The starting design is a 118-residue nanobody (VHH) that sits against a largely helical face of its target, the transcriptional regulator TetR C-terminal Firmicutes type domain-containing protein from Gemmiger sp. All structures and binding outcomes here come from computation, not measurement.

Target sequence: MIGVIEEKAAGMNVREEDKAFIAHFYKYAFVGLMLEWIGRGMKEDPTTIIERVSIVTHGDIIKSLENFKTHNKF

Starting design: QVQLQESGGGLVQPGGSLRLSCAASGSTDSIFLMGWYRQVPGKERELVATILNTGRPNFADSARGRFTISRGNAKNTVYLQMNNLKPEDTAVYYCWSLDLDYFPSLTWGQGTQVTVSS

Numbering runs sequentially along each chain and follows no antibody scheme. In the binder's CDR3, Leu100 and Asp101 form backbone hydrogen bonds with the target's N-terminus, and Phe103 rests against target Met1, Tyr26, Lys27 and Phe30. Binder Trp96, Leu98, Pro104 and Leu106 line the target helix running from Pro46 through Ser54. CDR1 meets target Met34, Trp37 and Pro46, CDR2 gathers around target Met42, and framework Tyr37 hydrogen-bonds to target Asp45 and Thr47. Each trial makes one mutation in the best design so far.

Trial 1 assesses Leu33→Met in CDR1, and the binder is predicted to perform like the starting design. Methionine covers target Trp37 and Pro46 just as leucine does, so either hydrophobic side chain seems to serve. Leucine stays.

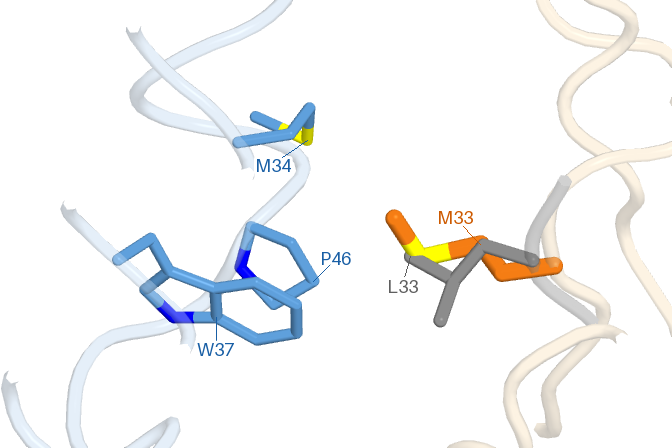
Leu33→Met, with the old side chain in gray, the new one in orange, and target Met34, Trp37 and Pro46 in blue. These views use one predicted model apiece and draw its polar contacts as dashes; the description keeps to bonds found in a majority of the models.

With Arg56→Lys in CDR2, the target is modelled as engaged about as well as before. Both side chains are long and positively charged, and both lie against target Met42. The mutation is not kept.

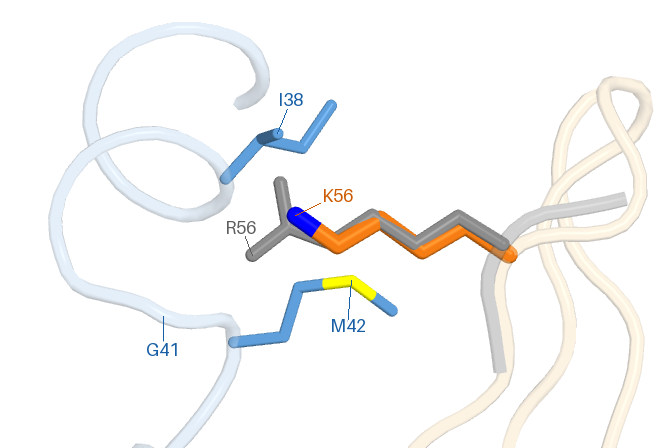
Arg56→Lys beside target Ile38, Gly41 and Met42.

Tyr102→Leu in CDR3 is expected to impair binding. Tyrosine lies against target Gly3, where the absence of a side chain may let a flat ring approach the helix closely. The leucine variant cannot be placed reliably, so its contacts offer no explanation. Tyrosine stays.

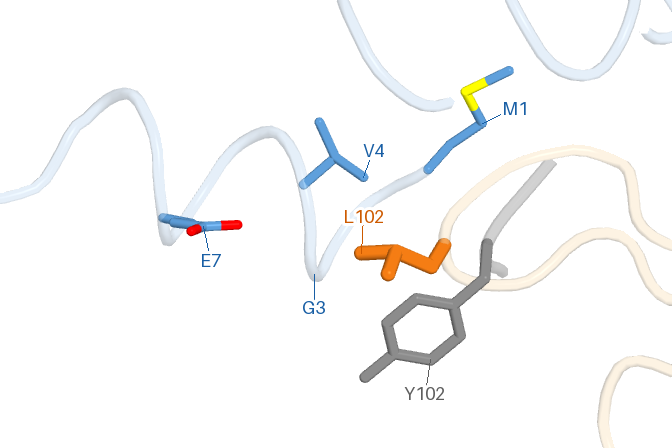
Tyr102→Leu with target Met1, Gly3, Val4 and Glu7.

In the modelled complex, Leu98→Val in CDR3 is an affinity-enhancing change. Leucine touches target Phe30 and Ile50, while valine here reaches only Ile50. However, binder Trp96 gains target Thr47 and binder Tyr102 gains target Val4, suggesting that a smaller residue lets the surrounding loop settle. Val98 is carried forward.

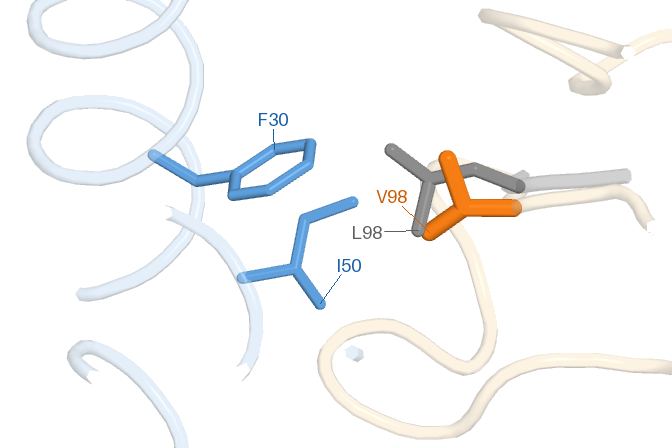
Leu98→Val beside target Phe30 and Ile50.

As a variant of the best design so far, Leu52→Glu in CDR2 is a weaker predicted binder. Leucine contacts target Ile38 and Met42, but glutamate keeps only Ile38. The binder shifts, its Leu33 leaving target Trp37 and Pro46 and its Tyr37 losing the hydrogen bond to target Asp45. A charge probably suits this hydrophobic patch poorly, and leucine stays.

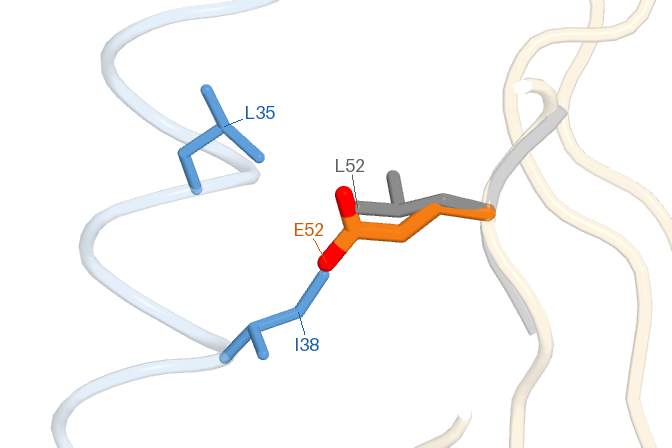
Leu52→Glu near target Leu35 and Ile38, with the old binder laid onto the new pose.

Trial 6 assesses Leu106→Met in CDR3, and the binder is predicted to outperform the best design so far. Methionine keeps leucine's contacts with target Thr47 and Ile50. Binder Tyr37, Trp96 and Trp108 gain packing against target Asp45, Ile50 and Thr47 respectively, although Tyr37 loses its hydrogen bond to Thr47. A flexible, unbranched chain may accommodate these neighbours better. Met106 joins Val98.

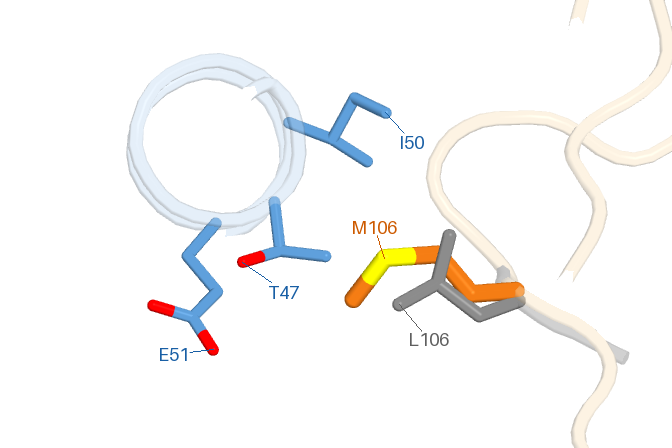
Leu106→Met with target Thr47, Ile50 and Glu51.

With Asp101→Thr in CDR3, computed engagement of the target is worse. Backbone hydrogen bonds to target Met1 and Gly3 survive, but both the bond and the packing with target Ile2 disappear, and the binder shifts. Threonine branches next to the backbone and may disfavour the loop shape that this pairing needs. Aspartate stays.

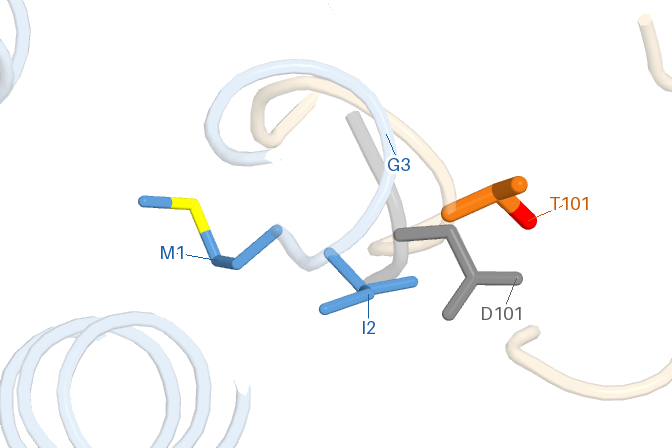
Asp101→Thr beside target Met1, Ile2 and Gly3.

Pro57→Arg in CDR2 is expected to make little difference to binding. Either residue only grazes target Met42. Neighbouring binder Arg56 gains a hydrogen bond to the backbone of target Ile38 without evident benefit, so proline stays.

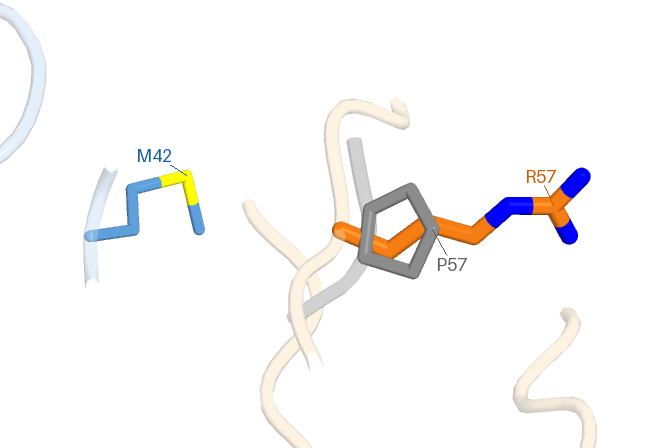
Pro57→Arg near target Met42.

For the complex, Phe103→Asp in CDR3 brings a large reduction in predicted affinity. The ring's contacts with target Met1, Tyr26, Lys27 and Phe30 give way to contact with target Val4 alone, and the binder moves. A short, charged side chain probably cannot replace a ring on this aromatic surface. Phenylalanine stays.

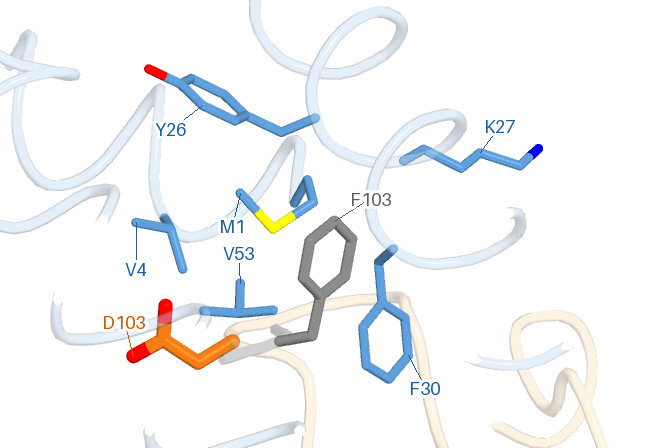
Phe103→Asp with target Met1, Val4, Tyr26, Lys27, Phe30 and Val53.

The Leu100→Ile variant, also in CDR3, is modelled as a weaker binder than the best design so far. Isoleucine retains the backbone hydrogen bond to target Met1 and the contact with target Phe30, and adds target Lys27. Its neighbours gain contacts too, so the contacts do not explain the decline. Leucine stays.

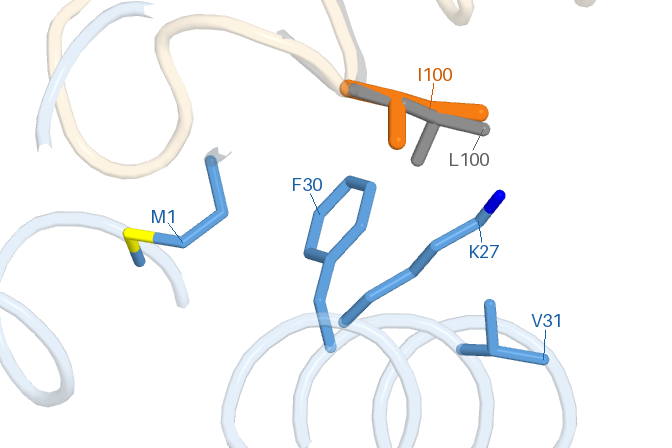
Leu100→Ile beside target Met1, Lys27, Phe30 and Val31.

Trial 11 assesses Trp96→Tyr in CDR3, and the binder is predicted to fall far below the best design so far. Tryptophan spans target Pro46, Thr47 and Ile50, whereas tyrosine makes no consistent contact, and binder Leu33 also loses target Pro46. The smaller ring apparently cannot bridge the gap to this helix. Tryptophan stays.

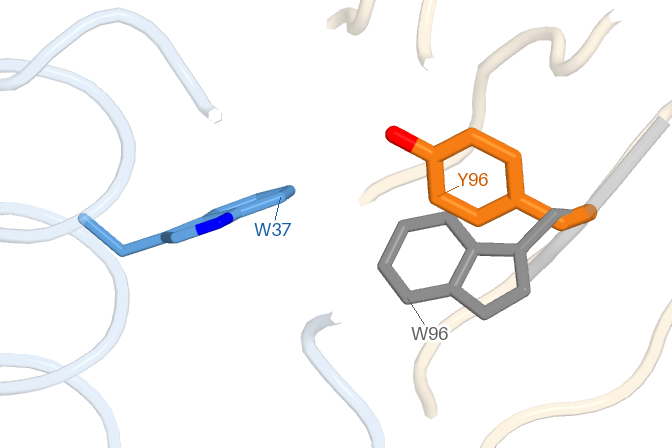
Trp96→Tyr near target Trp37, with the old binder laid onto the new pose.

With Pro104→Glu in CDR3, the target is engaged far worse in the prediction. Proline sits against target Val53 and Ser54, but glutamate meets target Val4 instead, and the binder shifts. Losing proline's rigidity, adding a charge, or both could be responsible. Proline stays.

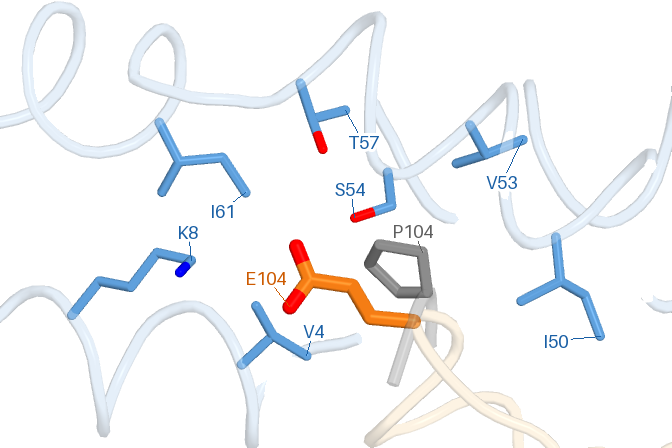
Pro104→Glu with target Val4, Lys8, Ile50, Val53, Ser54, Thr57 and Ile61.

Asn58→Gly in CDR2 is expected to improve binding. Asparagine leans on target Met42 and hydrogen-bonds to its backbone, while glycine hardly reaches it. In exchange, binder Leu47, Thr50 and Arg64 gain contacts with target Pro46, Trp37 and Lys43 respectively. Removing the side chain may allow a closer fit that outweighs the lost bond. Gly58 is carried forward with Val98 and Met106.

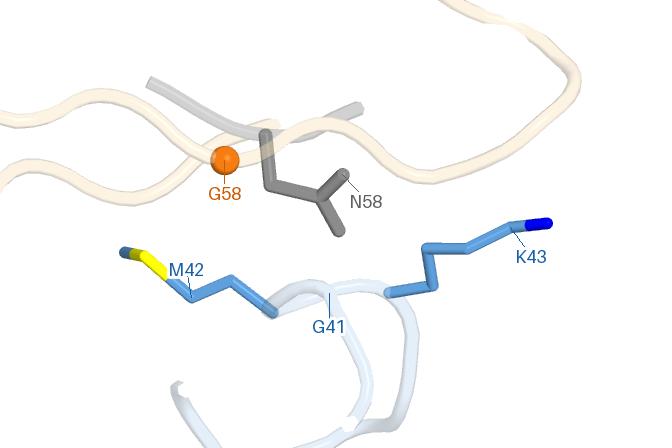
Asn58→Gly beside target Gly41, Met42 and Lys43.

In the computed complex, Met106→Gln is an affinity-neutral change. Glutamine keeps the contacts with target Thr47 and Ile50. Since it matches methionine, which ranks above leucine, an unbranched shape may matter more here than hydrophobicity. Methionine stays.

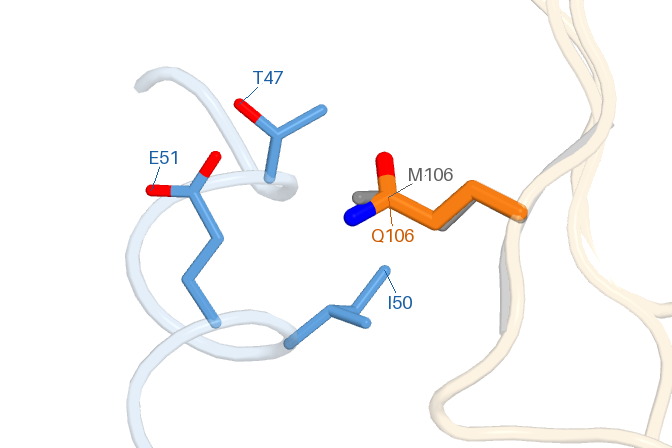
Met106→Gln with target Thr47, Ile50 and Glu51.

As a variant of the best design so far, Leu52→Tyr is predicted to bind about equally well. Tyrosine keeps target Ile38 and loses target Met42, while binder Arg56 gains packing and a backbone hydrogen bond with that isoleucine. Glutamate at this position also loses Met42, so its penalty more likely reflects its charge. Leucine stays.

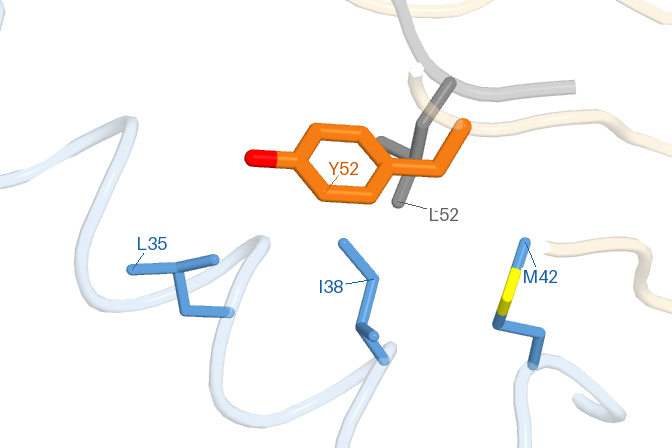
Leu52→Tyr beside target Leu35, Ile38 and Met42.

Trial 16 assesses Pro57→Arg again, now next to Gly58, and the modelled binder performs like the best design so far. The position still only brushes target Met42, and a new contact between binder Arg56 and target Ile38 brings no clear gain. Proline stays.

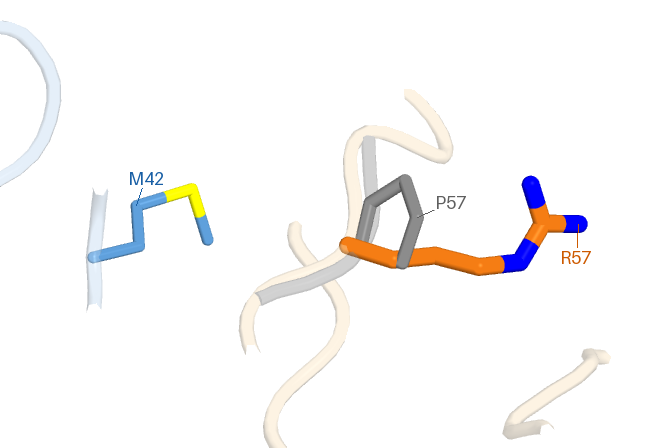
Pro57→Arg with target Met42.

With Val98→Ile in place, predicted engagement of the target is worse. In the current design valine touches both target Phe30 and Ile50, while isoleucine keeps only Ile50. Leucine and isoleucine both rank below valine, which suggests that space here is limited. Valine stays.

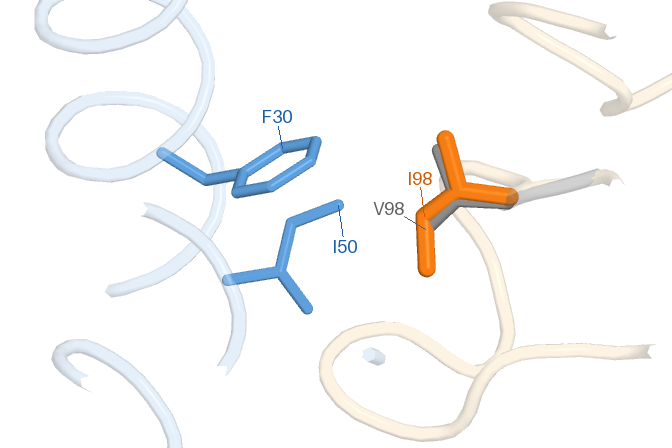
Val98→Ile beside target Phe30 and Ile50.

The best design overall combines Asn58→Gly, Leu98→Val and Leu106→Met. It is predicted to bind far better than the starting design, and its interface is modelled with confidence.

Final design: QVQLQESGGGLVQPGGSLRLSCAASGSTDSIFLMGWYRQVPGKERELVATILNTGRPGFADSARGRFTISRGNAKNTVYLQMNNLKPEDTAVYYCWSVDLDYFPSMTWGQGTQVTVSS

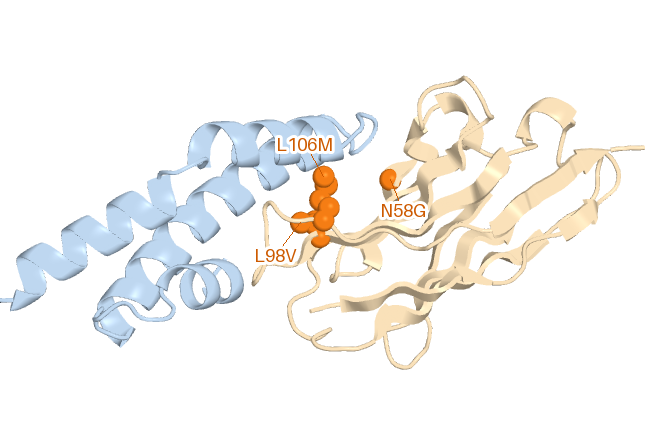
The whole final complex, with the target in pale blue, the binder in pale orange, and side chains that differ from the start as orange spheres.

Against this target, the predictions favor an interface carried by CDR3. The largest losses come from replacing binder Trp96, Phe103 and Pro104. These supply a broad ring across target Pro46, Thr47 and Ile50, an aromatic against target Tyr26 and Phe30, and a compact, rigid residue at target Val53 and Ser54. Binder Leu100, Asp101 and Tyr102 are also worth preserving along the target's N-terminus.

The predicted gains seem to come from fit: a small hydrophobic residue at binder position 98, a long unbranched one at 106, and glycine at 58. Binder positions 33, 56 and 57 tolerate the mutations tried, and 52 accepts leucine or tyrosine. The predictions argue against acidic residues at binder positions 52, 103 and 104, a smaller ring at 96, extra bulk at 98, and branching next to the backbone at 100 or 101.